# Tuning a minibinder for an archaeal Roadblock/LC7 protein

The target is a Roadblock/LC7 domain-containing protein from a Halobacteriales archaeon.

Target sequence: MPISSTPEGPPLDDLIGTCRAIIGDNLRSITYFTESSHTQIYLRSDLDQDADLAGFTDLESRGLAGAPIAYRGSELGNYLYTIRAFEFGYLLRVLKNNQGVFITTDNITLQDFSEAYLAIKQILI

Starting binder: SLKVVAADDKGNVYLATADEKIIDGKTKYVPHEITVGAAKNAKAAVKYAEDMGYKAIKFKDLVLNQ

In silico complex, binder last:
């Protein structure tokens, strides 16, 4: 029997497969989070255990309510996603309802981030 | 770094903090952070961001990994 994500959460195996398909070997990690929890569901095999997790999770989860509220009703439209640049890579953060995903990557393009965002958005409940 | 705004042809608006760099003789903007939003009217969104102190740039000049 195939094992999928929990029945009441997003399909996390689909999230991993989709991000891998779009980003390939440049995908470093995927972390799913809520206000009260986080789980690193993917880590590229060449990275040390818990890489790209501790400080990022705290920082990125703080934005669950803040970023959408800050842009609500503006001429800029609804918040979609955030990209952050770091010395060795990038982070994409996507928020939907009271949950979010951040992924970390090596160098990829803005188009790759846009495609990853659209796929992640469709998977998040 | 400076605050820049760009719109793509699909109505997405990119707000970024970026460094201005000369790459291949052309001015490019290499972002540290980008927030992306869906605008109903891209020209109005860019104007709104300009009123808030963002420099309007062409989307093609917003580049990663430079």
């Amino acid at each position: 029997m195939p094992i999928s994500s929990t029945p009441e959460g997003p399909p996390l195996d689909d999230l991993i497969g989709t991000c891998r398909a779009i980003i390939g070997d440049n995908l470093r990690s995927i972390t799913y989070f809520t206000e009260s929890s986080h789980t690193q569901i993917y880590l590229r095999s060449d990275l040390d255990q818990d890489a790209d997790l501790a400080g990022f999770t705290d920082l990125e989860s703080r934005g669950l309510a803040g970023a959408p509220i800050a842009y609500r009703g503006s001429e800029l439209g609804n918040y979609l996603y955030t990209i952050r640049a770091f010395e060795f890579g990038y982070l994409l953060r996507v928020l939907k309802n009271n949950q979010g995903v951040f992924i970390t990557t090596d160098n990829i393009t803005l188009q790759d981030f846009s495609e990853a965002y659209l796929a992640i958005k469709q998977i998040l409940i | 770094s400076l605050k820049v705004v760009a719109a793509d042809d699909k109505g997405n608006v990119y707000l970024a903090t970026a460094d201005e760099k000369i790459i291949d003789g052309k001015t490019k903007y290499v972002p540290h952070e980008i927030t992306v939003g869906a605008a109903k009217n891209a020209k109005a969104a860019v104007k709104y961001a300009e009123d808030m102190g963002y420099k309007a740039i062409k989307f093609k000049d917003l580049v990663l990994n430079q």

All structures and binding outcomes here are computed predictions, not measurements.

## Ala45Gly

Ala45, in the binder's first helix, rests against the target's Leu76. Trimming it to glycine is predicted to be neutral. Gly45 only grazes the target's Glu75 and Leu76, while binder Leu15 picks up target Tyr71, perhaps offsetting the lost methyl group. The starting design remains the running best.

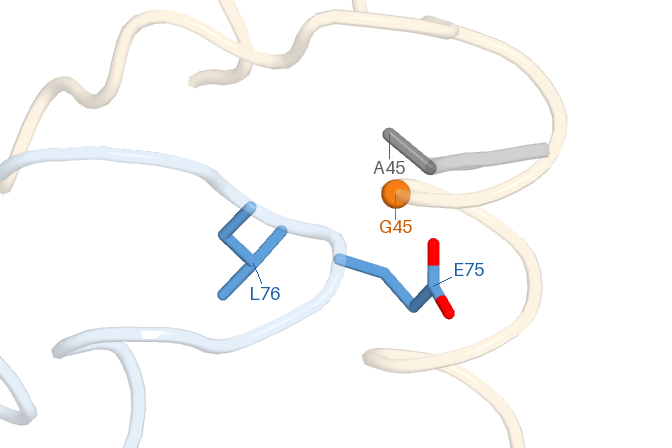
Ala45Gly near target Glu75 and Leu76, with the old side chain gray, the new one orange and target residues blue. The close-ups each come from a single predicted structure, whose polar contacts are dashed; some don't hold up in repeat predictions, and the text doesn't count them.

## Asn65Asp

Binder loop residue Asn65 touches target Asn107 and hydrogen bonds to the backbone of target Ile108, while its own backbone bonds to target Tyr90. Aspartate leaves predicted binding about the same. Only the Tyr90 bond survives, suggesting that the amide's contacts are dispensable. Asn65 stays.

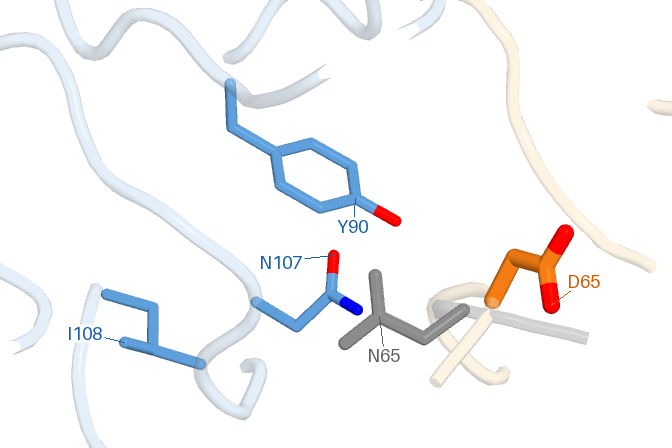
Asn65Asp with target Tyr90, Asn107 and Ile108.

## Ala38Met

Ala38, on the binder's third strand, pairs its backbone with target Asn78 and leans on target Leu80. Methionine is predicted to be neutral and is not adopted. It makes the same contacts, so the extra length apparently finds nothing new to grip.

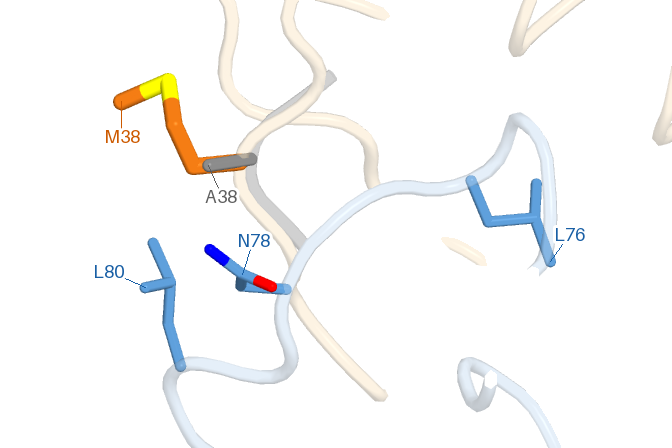
Ala38Met with target Leu76, Asn78 and Leu80.

## Ala45Val

This variant puts a branched side chain where binder Ala45 meets target Leu76. It is predicted to diminish binding and is dropped. Valine still touches Leu76, but binder Tyr48 loses target Glu75, so the added bulk may nudge the helix off the target's loop.

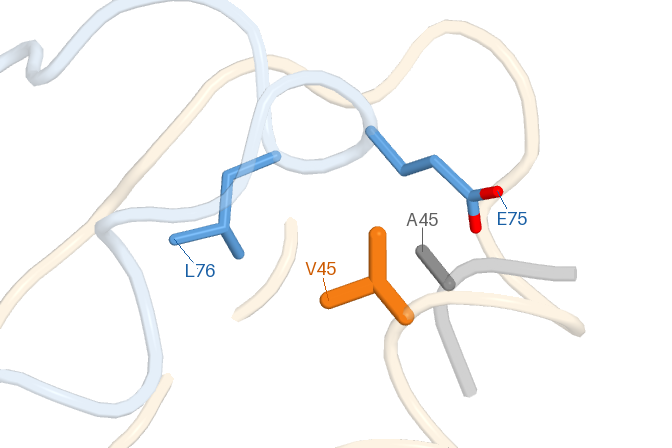
Ala45Val with target Glu75 and Leu76.

## Leu64Ile

Leu64, in the binder's tail, nestles among the target's Tyr90, Thr109, Leu110 and Phe113. Its isomer isoleucine is predicted to be deleterious, so leucine stays. Ile64 trades Thr109 for target Ile83, and binder Leu62 lets go of Leu110. Both side chains are hydrophobic, which points to shape as the difference.

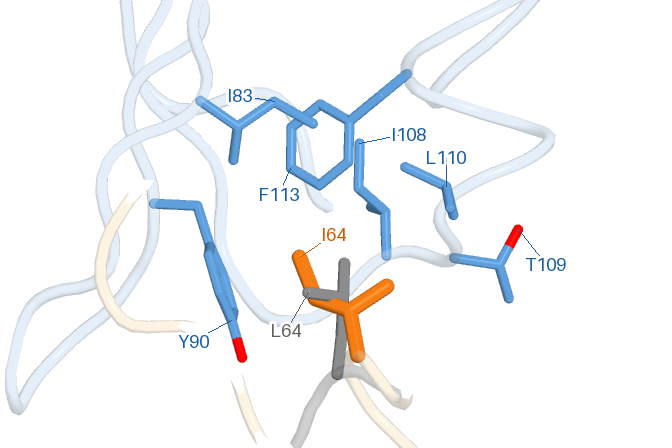
Leu64Ile with target Ile83, Tyr90, Thr109, Leu110 and Phe113.

## Ala38Ser

Here binder Ala38, beside target Asn78 and Leu80, gains a hydroxyl. The mutation is predicted to boost binding greatly, and the variant becomes the running best. Serine's own contacts match alanine's, but target Tyr71 now hydrogen bonds to the backbone of binder Thr35 and Gly37 and touches binder Leu15. The benefit may be indirect, with a small polar residue letting the strand settle against Tyr71.

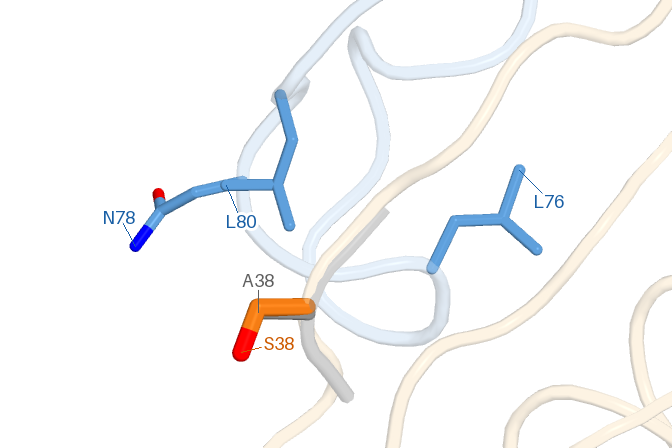
Ala38Ser with target Leu76, Asn78 and Leu80.

## Leu15Phe

In the running best, Leu15 on the binder's second strand lies against target Tyr71. Phenylalanine is predicted to diminish binding sharply and is discarded. The ring reaches target Leu76 as well, but Tyr71 loses its bond to binder Thr35, possibly because the larger side chain displaces the tyrosine.

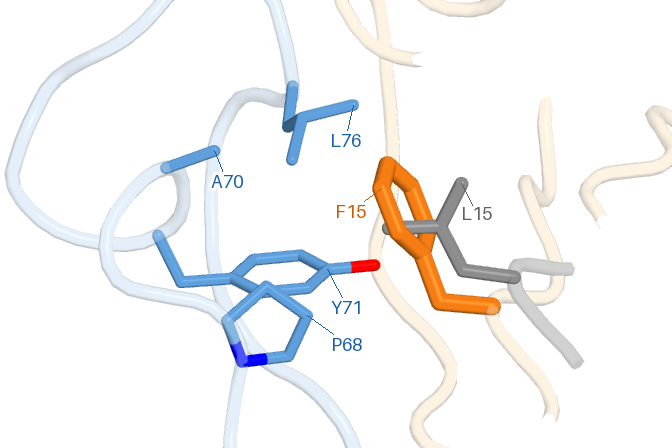
Leu15Phe with target Pro68, Ala70, Tyr71 and Leu76.

## Leu64Phe

An aromatic ring replaces binder Leu64 among target Tyr90, Thr109, Leu110 and Phe113. This is predicted to be strongly deleterious, and leucine is retained. Phe64 keeps those neighbors and adds target Ile83, yet target Tyr71 loses its contacts with binder Leu15, Thr35 and Gly37. As with isoleucine, a poorly matched shape seems to shift the binder.

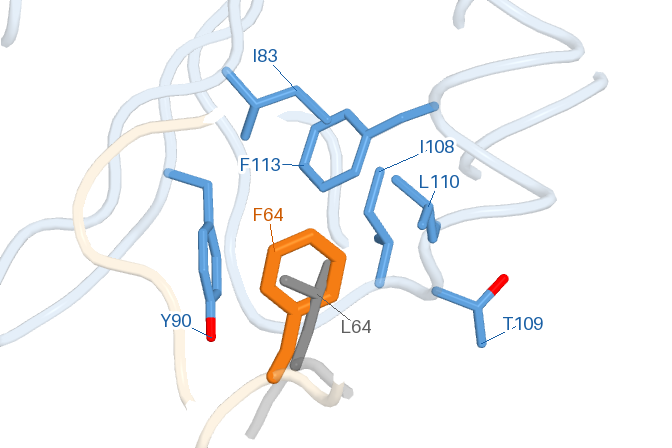
Leu64Phe with target Ile83, Tyr90, Thr109, Leu110 and Phe113.

## Ala45Glu

Binder Ala45, which sits on target Leu76, becomes a longer, charged residue. Predicted binding falls steeply, so alanine remains. Glu45 contacts target Ala70 instead, binder Tyr48 loses target Glu75 and Leu76, and the bond from binder Thr35 to target Tyr71 disappears. The site probably has little room, and a carboxylate is a poor partner for leucine.

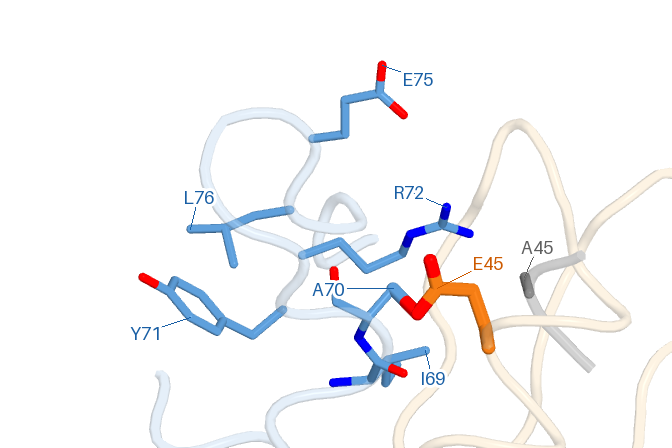
Ala45Glu with target Ala70, Tyr71, Glu75 and Leu76.

## Tyr48Phe

Tyr48, on the binder's first helix, covers target Glu75 and Leu76. Removing its hydroxyl is predicted to diminish binding, and the variant is set aside. Phe48 keeps both contacts and adds target Ser74, though binder Thr35 loses its bond to target Tyr71. A ring with a polar group may better suit this partly polar loop.

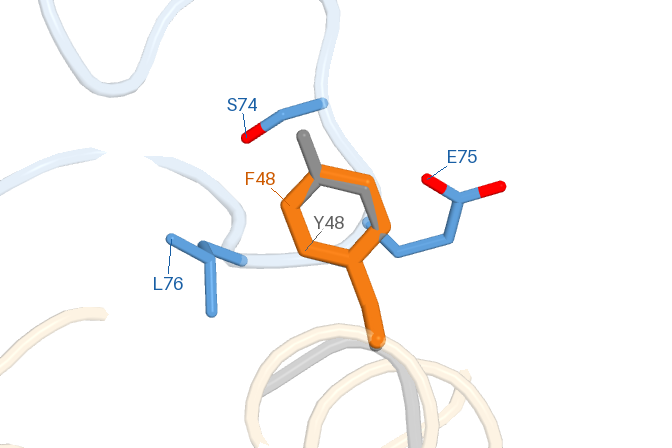
Tyr48Phe with target Ser74, Glu75 and Leu76.

## Val36Thr

Val36, on the binder's third strand, pairs its backbone with target Leu80 and Tyr81 and presses against Tyr81. Threonine, similar in shape but polar, is predicted to be highly deleterious. Its hydroxyl bonds to the Tyr81 backbone, but binder Leu15, Thr35 and Gly37 all lose target Tyr71. The new bond probably cannot repay the loss of nonpolar surface, and valine stays.

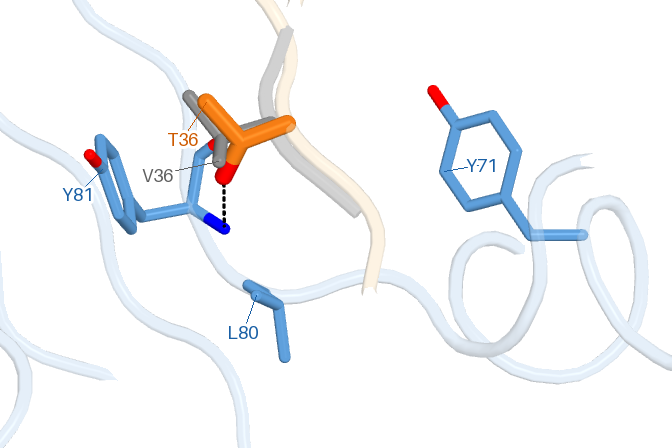
Val36Thr with target Tyr71, Leu80 and Tyr81.

## Ala39Tyr

Ala39, in the loop after the binder's third strand, only brushes target Glu75, Leu76 and Gly77. Tyrosine is predicted to diminish binding substantially and is not kept. It packs against target Tyr71, Leu76 and Gly77, but Tyr71's bonds to the binder backbone vanish, and binder Tyr48 loses Glu75. The ring may be wedging into too tight a space.

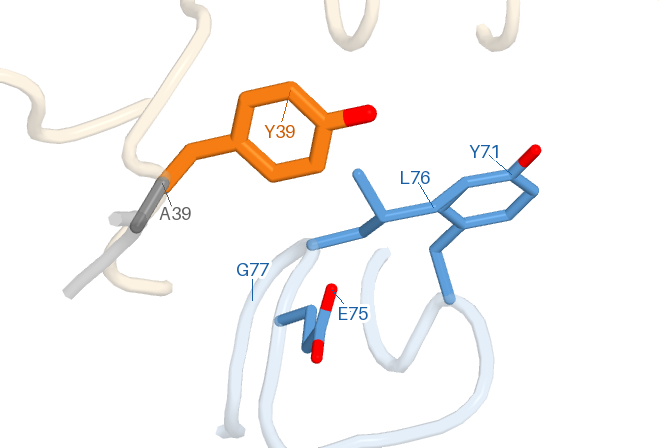
Ala39Tyr with target Tyr71, Glu75, Leu76 and Gly77.

## Ala39Leu

Leucine now replaces binder Ala39 at the edge of target Glu75, Leu76 and Gly77. It too is predicted to be strongly deleterious, leaving the running best unchanged. Leu39 hardly reaches Leu76 and Gly77, and the contacts do not explain the drop. Taken with tyrosine, it hints that the binder's loop needs a small residue here.

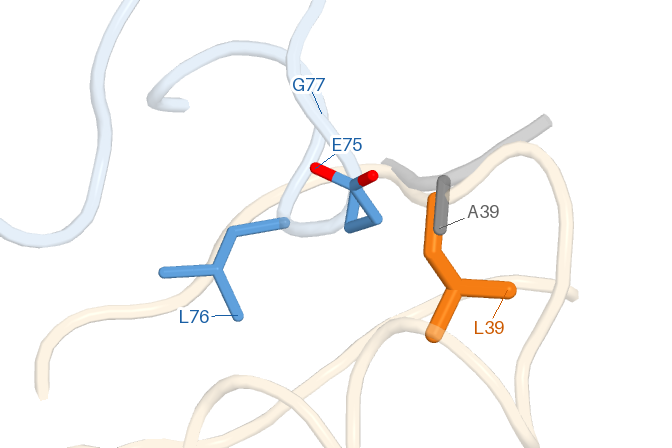
Ala39Leu with target Glu75, Leu76 and Gly77.

## Ala49Tyr

Ala49, in the binder's first helix, makes only glancing contact with target Leu76. Tyrosine is predicted to cut binding severely and is rejected. It packs against target Glu75 and Leu76 and bonds to the Leu76 backbone, while binder Val13 and Ser38 also engage Leu76. However, binder Leu15, Thr35 and Gly37 lose target Tyr71, suggesting that the target's loop is pulled into a less favorable arrangement.

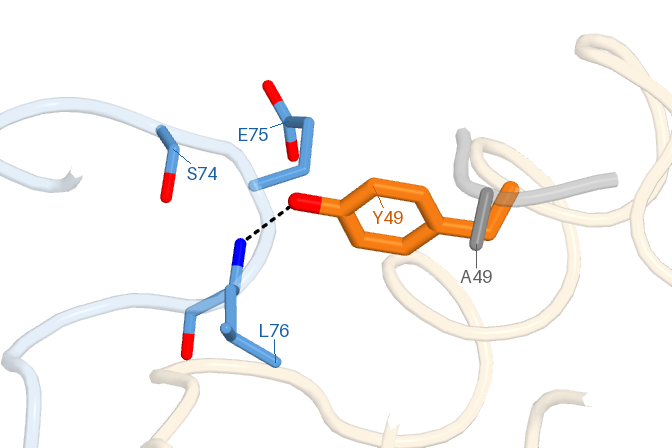
Ala49Tyr with target Ser74, Glu75 and Leu76.

## Gly37His

Gly37, on the binder's third strand, has no side chain and bonds to target Tyr71 through its backbone. Histidine is predicted to be beneficial, making this variant, which also carries Ser38, the running best.

His37 packs against target Tyr71, Leu76, Asn78 and Tyr79 and hydrogen bonds to the backbone of target Gly77. Tyr71 gives up its contact with binder Leu15 and its bonds to the binder backbone, and binder Glu33 no longer packs against target Arg84. The polar ring likely outweighs these losses by filling the space beside the strand and holding Tyr71 directly.

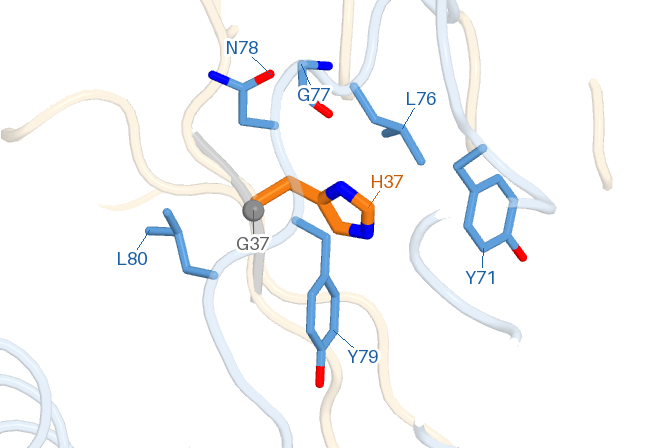
Gly37His with target Tyr71, Leu76, Gly77, Asn78 and Tyr79.

## Tyr54Phe

Binder loop residue Tyr54 skims target Tyr71. Phenylalanine is predicted to be neutral and is not carried forward. It stays just as peripheral, so the hydroxyl probably matters little. Elsewhere, binder Leu15 regains Tyr71 while binder His37 loses its bond to target Gly77.

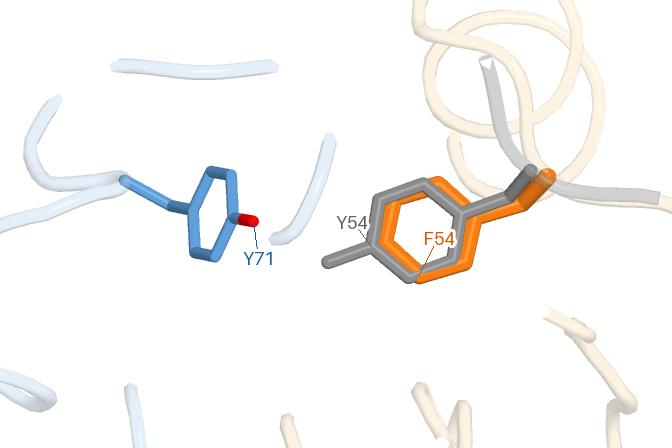
Tyr54Phe with target Tyr71.

## Tyr48His

Binder Tyr48 now lies across target Ser74, Glu75 and Leu76. With histidine, predicted binding is essentially unchanged, and tyrosine stays. His48 holds Glu75 and Leu76, though binder His37 loses target Gly77 and Asn78. This fits a preference for a ring with a polar group, although phenylalanine was tested before His37 was present.

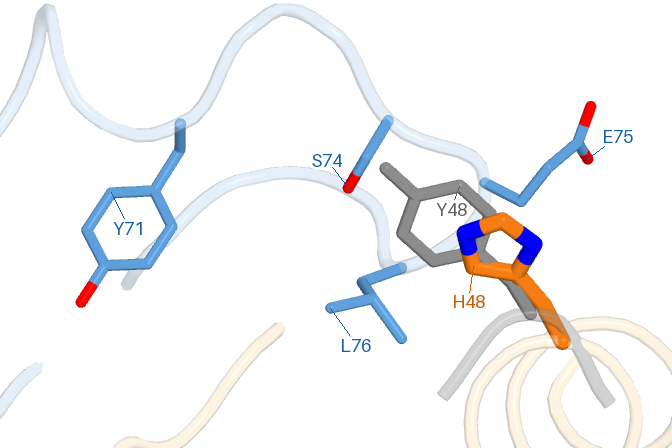
Tyr48His with target Tyr71, Ser74, Glu75 and Leu76.

## Phe59Lys

Phe59, in a binder loop, rests on target Leu110. Swapping it for lysine is predicted to be neutral, so the running best stands. Lys59 scarcely meets Leu110, and binder Thr35 loses target Tyr79, while binder His37 and Gln66 gain bonds to the target backbone at Tyr79 and Ile108, respectively. The phenyl ring appears nonessential.

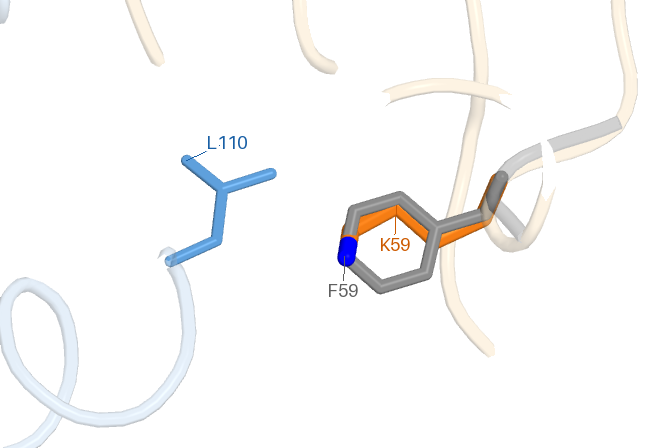
Phe59Lys with target Leu110.

## Leu62Ile

Leu62, in the binder's tail, also contacts target Leu110. Isoleucine is predicted to make little difference and is not adopted. It preserves the contact, suggesting that shape matters less here than at binder position 64.

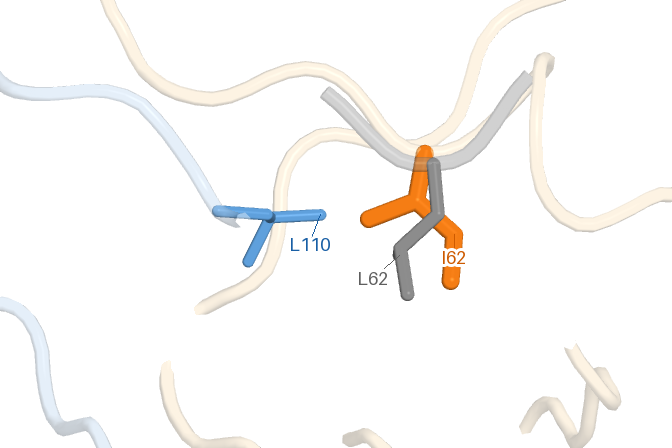
Leu62Ile with target Leu110.

## The final design

The overall best combines Gly37His and Ala38Ser. It is predicted to bind far better than the starting design, and its interface is modelled with confidence.

Final binder: SLKVVAADDKGNVYLATADEKIIDGKTKYVPHEITVHSAKNAKAAVKYAEDMGYKAIKFKDLVLNQ

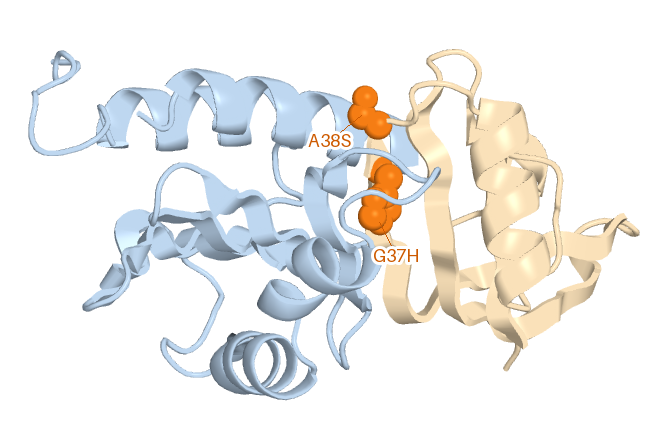
The final complex, with the target pale blue, the binder pale orange and the changed side chains as orange spheres.

## What this target wants

The predictions favor a binder strand that pairs with the target's sheet, with binder His32, Ile34, Val36 and Ser38 bonding backbone to backbone along target residues 78 to 85. Binder Glu33 adds salt bridges to target Arg62 and Arg84, though it was never varied. On this strand, the favored choices are nonpolar valine at 36, histidine's polar ring at 37 and small, polar serine at 38.

Around the target's Tyr71 and Leu76, the models prefer leucine at binder position 15, a ring with a polar group at 48, and small residues at 39, 45 and 49. At the target's Tyr90, Leu110 and Phe113 patch, they favor leucine at binder position 64 over isoleucine or phenylalanine. Binder positions 54, 59, 62 and 65 each tolerate the substitution tried.

The predictions argue against adding bulk at binder positions 15, 39, 45, 49 and 64, or a hydroxyl at 36. Such mutations often create contacts while disturbing others, especially around target Tyr71, so a new contact is best judged alongside what it displaces.